Engineer: The surface this minibinder covers, on a YugN-like family protein from Thermoactinomycetaceae, includes an exposed strand edge and the neighbouring helices and loops.

The target sequence is: MNLNIKRVAGLVREYERIDHILRSQGFTCKKLSPPVYDIRLQDNISGRNYRLRIPTKSHNDHHVASPLLLQLGTPTIDRPRGNIPDSIIEAANQVLAEIVSYLLPNPPTLPSI

The 79-residue starting binder is: MKELIKALTGGRNIILEVEEKNGKKFLLLTYSEKSGRYRLQLFKYINGKKAAYALITIILKDKKEAIKAFKRLKKEYIN

In silico complex, binder last:
């Protein structure tokens, strides 16, 4: 089972919205320039912990009045050794899908003006 | 605590169980109707209880297994 990253990598949103949504899911921000978001996923069977990381980069041009924009990078699971259990891949994908659901607005079909 | 949990769940998830120890950590079990999954998280308070982050996150498919995992973490980290 592979990490489904294609819906996450490349998303660009305001820093405050990304930070709010990711923290609402339990992430911490480990780095400030650029932010790196981190969450520990535990395999229920083994009790082992794995870290899901979502890096970011600044997307702003040099206009100070604009809100800070971040681009989400490719999520990774920080495990230097051994196989990542399918349960952890599934958990990471569920967490990523939840994040996407908050970041991709589901606009209603609007009538014309 | 209620406001923080509402923020942590985005107002979308059903709260099934909450347990707190000494005002420092709390254990939260929620259910997402959208994903059909149970999310078990051990949170640590920060910023004077105005925020929290998850020390442990477990995603489970089955309610009985989710409740069993909740009791395990409660015994290990809360009691």
């Amino acid at each position: 089972m592979n990490l489904n990253i294609k819906r996450v990598a490349g998303l660009v949103r305001e820093y405050e919205r990304i930070d709010h949504i990711l923290r609402s899911q339990g992430f911490t921000c480990k780095k400030l320039s650029p932010p790196v978001y981190d969450i520990r996923l535990q395999d229920n069977i083994s009790g082992r912990n794995y870290r899901l990381r979502i890096p970011t980069k600044s997307h702003n041009d040099h206009h100070v009045a604009s809100p800070l924009l971040l681009q989400l990078g490719t999520p990774t699971i920080d495990r230097p050794r051994g196989n990542i259990p399918d349960s952890i891949i599934e958990a990471a994908n569920q967490v990523l899908a939840e994040i996407v659901s908050y970041l991709l607005p589901n606009p209603p079909t609007l009538p014309s003006i | 605590m209620k406001e923080l949990i509402k923020a942590l769940t985005g107002g979308r998830n059903i709260i099934l169980e909450v347990e707190e120890k000494n005002g420092k950590k709390f254990l939260l079990l929620t259910y997402s109707e959208k994903s059909g999954r149970y999310r078990l998280q051990l949170f640590k308070y920060i910023n004077g209880k105005k925020a929290a982050y998850a020390l442990i996150t477990i995603i489970l498919k089955d309610k009985k297994e989710a409740i069993k995992a909740f009791k395990r973490l409660k015994k290990e980290y809360i009691n």

Analyst: All structures and outcomes here are computed predictions, with none measured experimentally. Each variant is compared with the template, meaning the best design so far.

Engineer: What does p.Lys71Glu do in the binder's second helix, where the lysine has no lasting target contact?

Analyst: It is predicted to be neutral, so the template stays. Glutamate finds no steady partner either, which probably explains why reversing the charge matters little.

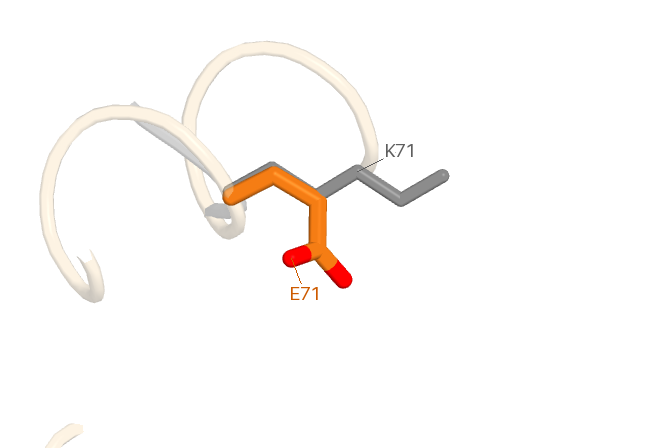
The p.Lys71Glu change, with the old side chain gray and the new one orange; target residues, blue in close-ups, are too distant to appear. The close-ups each come from a single predicted structure, whose polar contacts are dashed; the text counts only contacts that most of the models share.

Engineer: Binder Gln41, in the third strand, hydrogen-bonds to the backbone of target Gln25. What about p.Gln41His?

Analyst: Predicted affinity falls sharply, and no reliable bound arrangement emerges. A rigid ring may be unable to reproduce glutamine's reach and bonding angle.

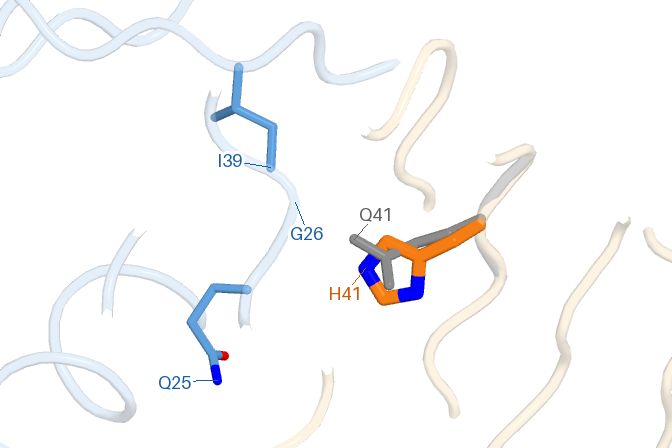
The p.Gln41His variant overlaid on the template's pose, with target Gln25, Gly26 and Ile39.

Engineer: And p.Thr57Gln? This fourth-strand threonine rests against target Ile39 and Leu41 and pairs its backbone with Arg40 and Gln42.

Analyst: It ranks far lower and cannot be placed with confidence. Compact, beta-branched threonine favors strands, and a longer polar side chain probably fits this pairing poorly.

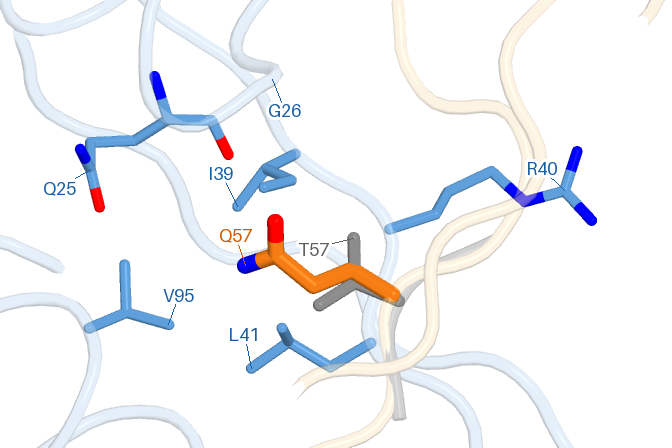
The p.Thr57Gln variant overlaid on the template's pose, near target Ile39, Arg40 and Leu41.

Engineer: How does p.Ser32Ala fare? The second-strand serine only grazes target Glu98.

Analyst: The ranking holds about level, and the change is left behind. Alanine grazes the same residue, suggesting the hydroxyl contributes little.

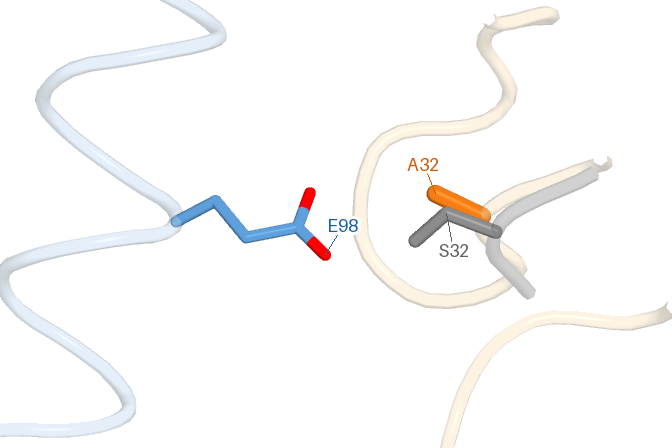
The p.Ser32Ala change beside target Glu98.

Engineer: In the third strand, binder Arg37 lies against target Gln94. What happens with p.Arg37Tyr?

Analyst: Predicted affinity rises, and this becomes the template. Tyrosine keeps the Gln94 contact while packing against target Glu90 and hydrogen-bonding to it. Its ring plausibly covers these helix side chains while its hydroxyl satisfies the acid.

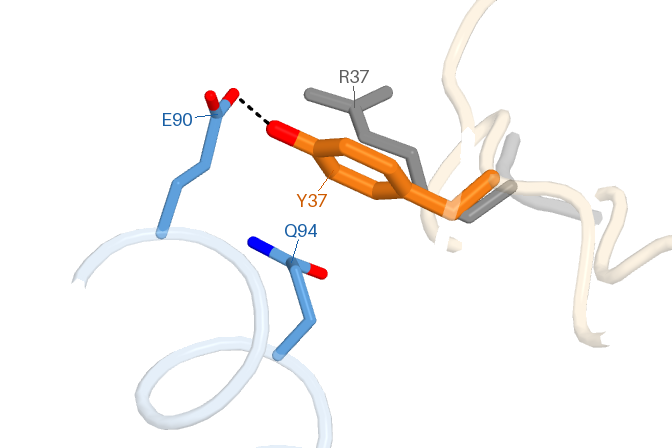
The p.Arg37Tyr change with target Glu90 and Gln94.

Engineer: What of p.Ala52Glu, at a fourth-strand position that brushes target Arg23?

Analyst: It is predicted to be neutral and is not kept. Glutamate also just brushes Arg23, with no salt bridge, so the position seems peripheral. Binder Ile59 loses contact with target Val95 at no evident cost.

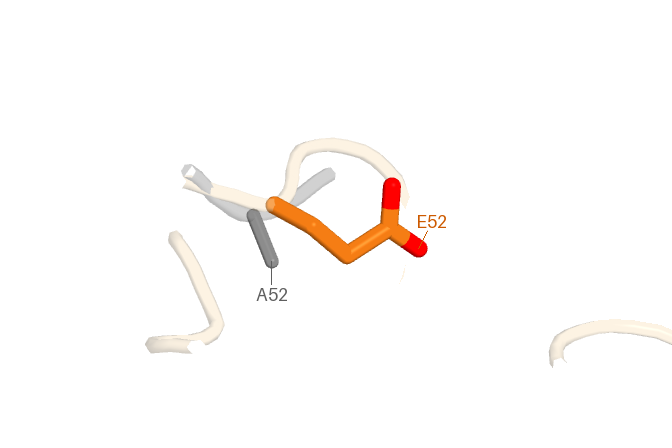
The p.Ala52Glu change, with no target residue near enough to draw.

Engineer: Along that strand, binder Ile56 leans on target Gln42. How does p.Ile56Gln compare?

Analyst: It ranks much lower. Glutamine only skims target Arg40 and Gln42, and hydrogen bonds vanish from the binder's Leu55 backbone to Arg40 and from binder Arg72 to Gln42. Isoleucine's branched, nonpolar shape may keep this stretch seated.

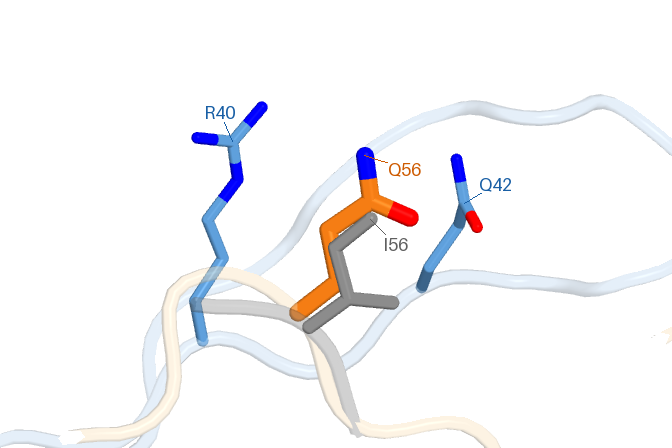
The p.Ile56Gln change with target Arg40 and Gln42.

Engineer: Binder Arg39, in the third strand, hydrogen-bonds to target Gln25. What does p.Arg39Thr do?

Analyst: Predicted affinity falls. Threonine makes no persistent contact, and binder Asn13 loses its hydrogen bond to target Glu98. The side chain is probably too short to span the gap.

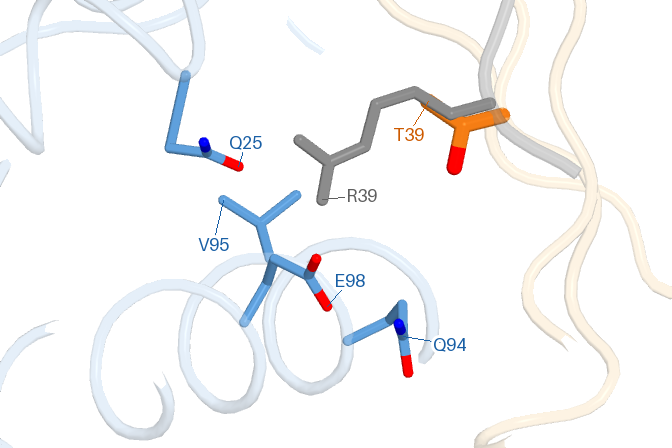
The p.Arg39Thr change with target Gln25, Gln94, Val95 and Glu98.

Engineer: And p.Ala69Gln in the second helix, where alanine lightly touches target Asn44?

Analyst: That is predicted to be deleterious. Glutamine packs against Asn44, and binder Glu65 gains a hydrogen bond to it, but binder Arg72 loses its own. The added contacts may displace a more useful one.

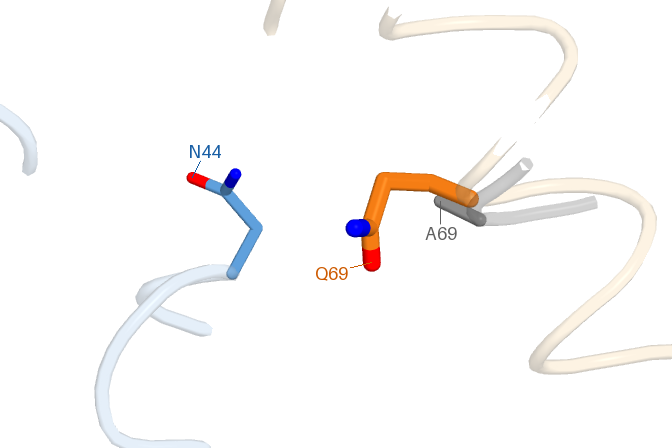
The p.Ala69Gln change beside target Asn44.

Engineer: Binder Lys61 sits in a loop, lying against target Glu90 and forming a salt bridge with it. What about p.Lys61Met?

Analyst: Predicted affinity falls steeply, and the binder's placement becomes uncertain. Methionine has similar length but no charge, so losing the attraction to Glu90 is a likely cause.

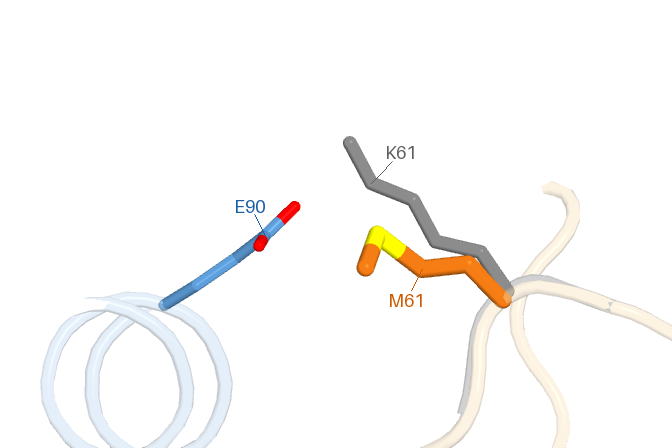
The p.Lys61Met variant overlaid on the template's pose, with target Glu90.

Engineer: How about p.Ile58Thr? This fourth-strand isoleucine contacts target Gln42 and Asn44.

Analyst: The variant ranks far lower. Threonine retains only Asn44, and hydrogen bonds from binder Arg72 to target Gln42 and binder Asn13 to target Glu98 disappear. Since threonine is also beta-branched, nonpolar bulk appears to matter here.

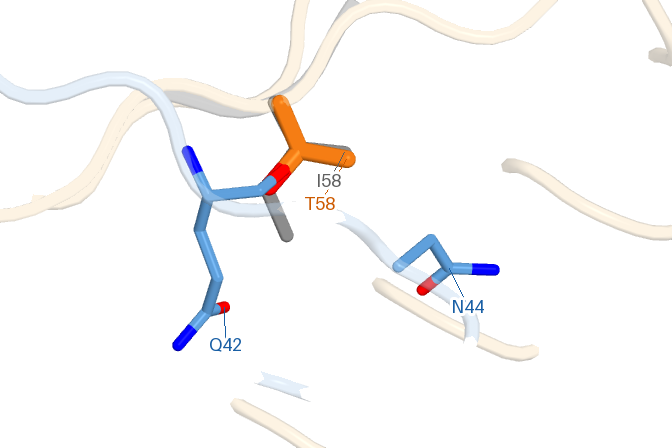
The p.Ile58Thr change with target Gln42 and Asn44.

Engineer: Binder Gly10, in the loop after the first helix, hardly reaches target Tyr102. What does p.Gly10Met do?

Analyst: It is predicted to be beneficial and enters the template. Methionine settles against target Ser24 and Tyr102, and binder Phe43 gains contact with target Gly26. A flexible nonpolar side chain probably fills space between the target helices, outweighing the lost hydrogen bond from the binder's Thr9 backbone to Tyr102.

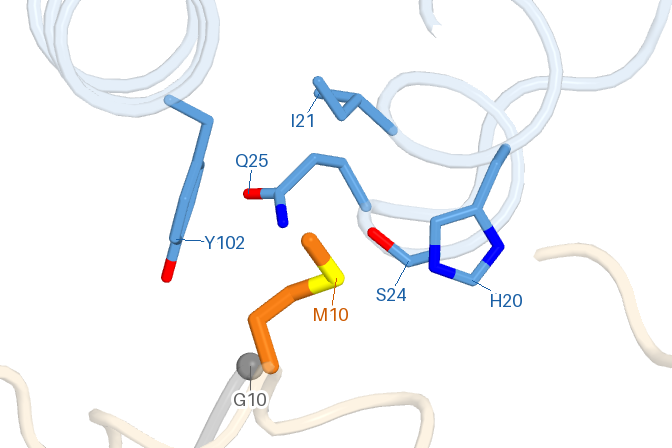
The p.Gly10Met change with target His20, Ile21, Ser24, Gln25 and Tyr102.

Engineer: Back at binder Arg39, with its hydrogen bond to target Gln25, how does p.Arg39Lys fare?

Analyst: Predicted affinity is essentially unchanged, so arginine stays. Lysine keeps that bond and adds a salt bridge to target Glu98, while binder Met10 loses contact with target Ser24. Unlike threonine, it seems to have the reach and charge to substitute.

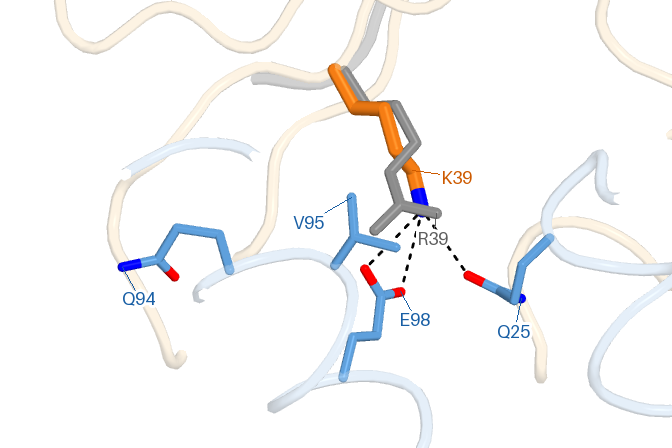
The p.Arg39Lys change with target Gln25, Gln94, Val95 and Glu98.

Engineer: In the first helix, binder Ala7 makes glancing contact with target Ser24. What about p.Ala7Phe?

Analyst: It ranks higher and becomes the template. The ring lies across target His20, Arg23 and Ser24, likely covering helix surface that alanine leaves open. The binder's Met10 backbone now hydrogen-bonds to target Tyr102, and binder Arg12 and Arg39 form salt bridges with target Glu98. In exchange, Arg12 leaves target Ser101 and Tyr102, and binder Asn13 loses its bond to Glu98, so the benefit may involve more than ring packing.

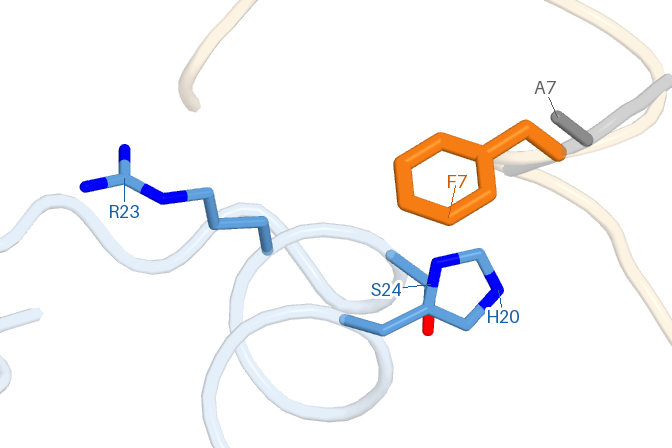
The p.Ala7Phe change with target His20, Arg23 and Ser24.

Engineer: Binder Met10 now touches target Ser24 and Tyr102, with that backbone bond too. What happens with p.Met10Gly?

Analyst: Predicted affinity falls. Glycine keeps the backbone bond but loses the packing. Binder Arg12 returns to target Ser101 and Tyr102, while binder Arg39 loses its bridge to target Glu98. This suggests the methionine side chain still contributes alongside binder Phe7.

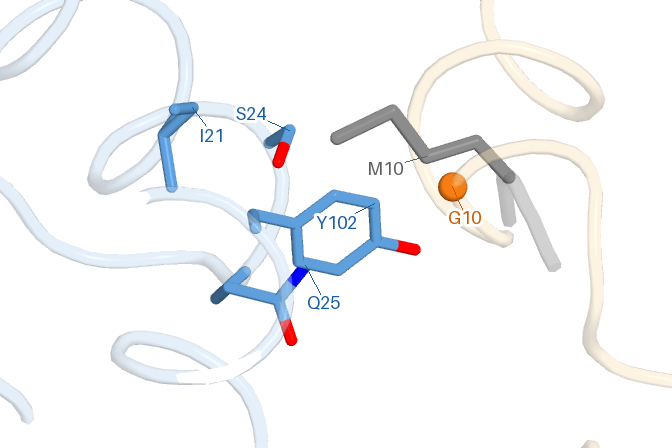
The p.Met10Gly change with target Ile21, Ser24, Gln25 and Tyr102.

Engineer: And p.Gln41Ser, replacing the glutamine that bonds to the backbone of target Gln25?

Analyst: It is predicted to be deleterious. Serine has no stable contact, and binder Ile59 comes away from target Gln94, although binder Arg39 picks up a bond to the Gln25 backbone. Taken with histidine, this suggests the position needs both glutamine's length and its geometry.

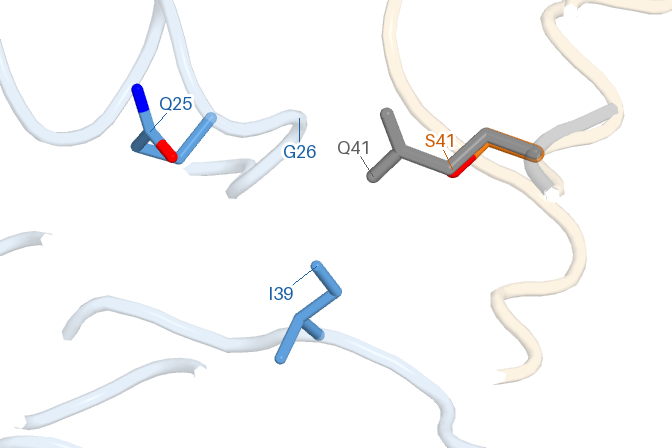
The p.Gln41Ser change with target Gln25, Gly26 and Ile39.

Engineer: Binder Ala54, in the fourth strand, sits against target Gly26, and their backbones hydrogen-bond. How does p.Ala54Tyr compare?

Analyst: It ranks far lower. Tyrosine still touches Gly26, but the backbone bond is gone. Binder Leu8, Gln41 and Arg72 lose their respective contacts with target Ser24, Gln25 and Gln42. New contacts from binder Arg12 to target Gln25 and binder Ser35 to target Gln94 do not compensate. The large ring probably wedges apart closely approaching backbones.

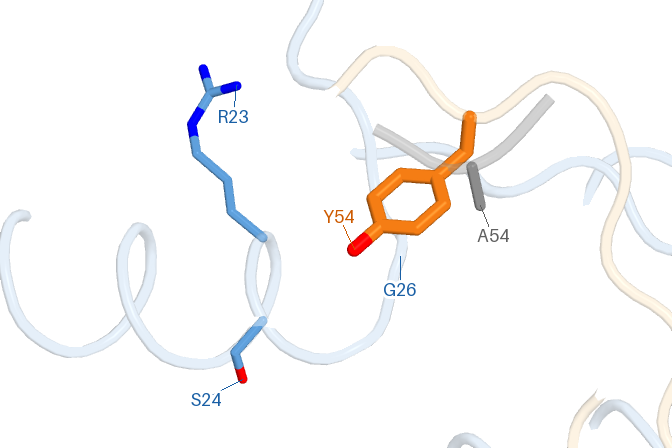
The p.Ala54Tyr change with target Arg23, Ser24 and Gly26.

Engineer: In this template, binder Arg39 hydrogen-bonds to target Gln25 and Gln94 and pairs with Glu98. What does p.Arg39Lys do here?

Analyst: It is predicted to be neutral, and the template stands. Lysine keeps Gln25 and the salt bridge, so the bond to Gln94 appears dispensable.

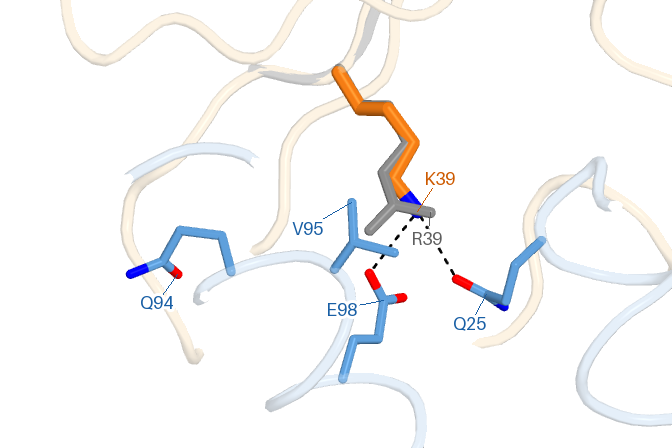
The p.Arg39Lys change among target Gln25, Gln94, Val95 and Glu98.

Engineer: What about p.Phe7Gln, where the ring covers target His20, Arg23 and Ser24?

Analyst: The variant ranks lower. Glutamine merely brushes Ser24, and the binder loses both the Met10 backbone bond to target Tyr102 and the Arg12 bridge to target Glu98. Like alanine, glutamine seems to lack the broad face that suits this patch.

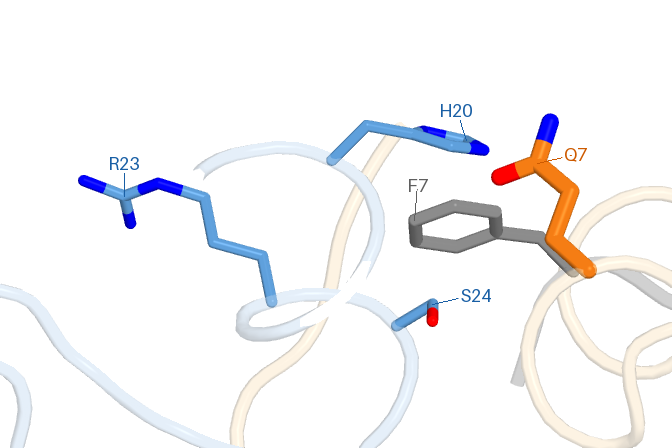
The p.Phe7Gln change with target His20, Arg23 and Ser24.

Engineer: Which design is best overall?

Analyst: The one carrying p.Ala7Phe, p.Gly10Met and p.Arg37Tyr. It ranks far higher than the start, and its interface is predicted with confidence.

Its sequence is: MKELIKFLTMGRNIILEVEEKNGKKFLLLTYSEKSGYYRLQLFKYINGKKAAYALITIILKDKKEAIKAFKRLKKEYIN

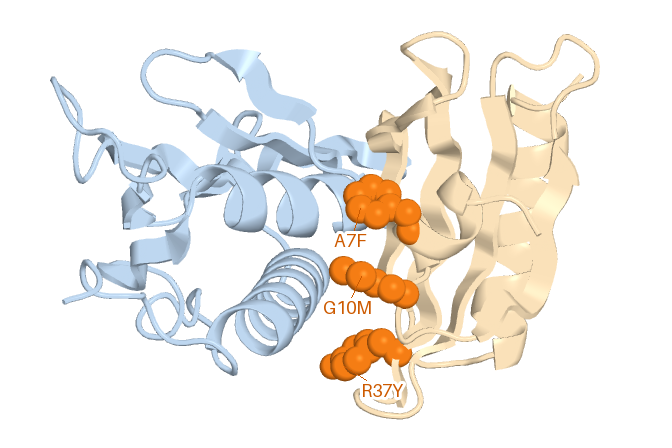
The whole final complex, with the target pale blue, the binder pale orange and the side chains that differ from the start as orange spheres.

Engineer: So what does this target want from a binder?

Analyst: The predictions favor a binder strand whose backbone pairs with target Gly26, Arg40 and Gln42. On the binder, that calls for small Ala54, compact Thr57 and branched, nonpolar Ile56 and Ile58, with Arg72 free to bond to target Gln42 and Asn44.

Around that strand, they favor broad packing on the target helices: an aromatic ring at binder position 7 over His20, Arg23 and Ser24, methionine at 10 against Ser24 and Tyr102, and tyrosine at 37 against Glu90 and Gln94. The preferred polar residues are glutamine at binder position 41 for the target's Gln25 backbone, arginine or lysine at 39 for target Gln25 and Glu98, and lysine at 61, although its bridge to target Glu90 is not among the final modelled contacts.

They disfavor bulk at binder position 54, glutamine at 7, 56, 57 or 69, threonine at 58, histidine at 41, short side chains at 10, 39 or 41, and uncharged methionine at 61. The changes tried at binder positions 32, 52 and 71 make little predicted difference.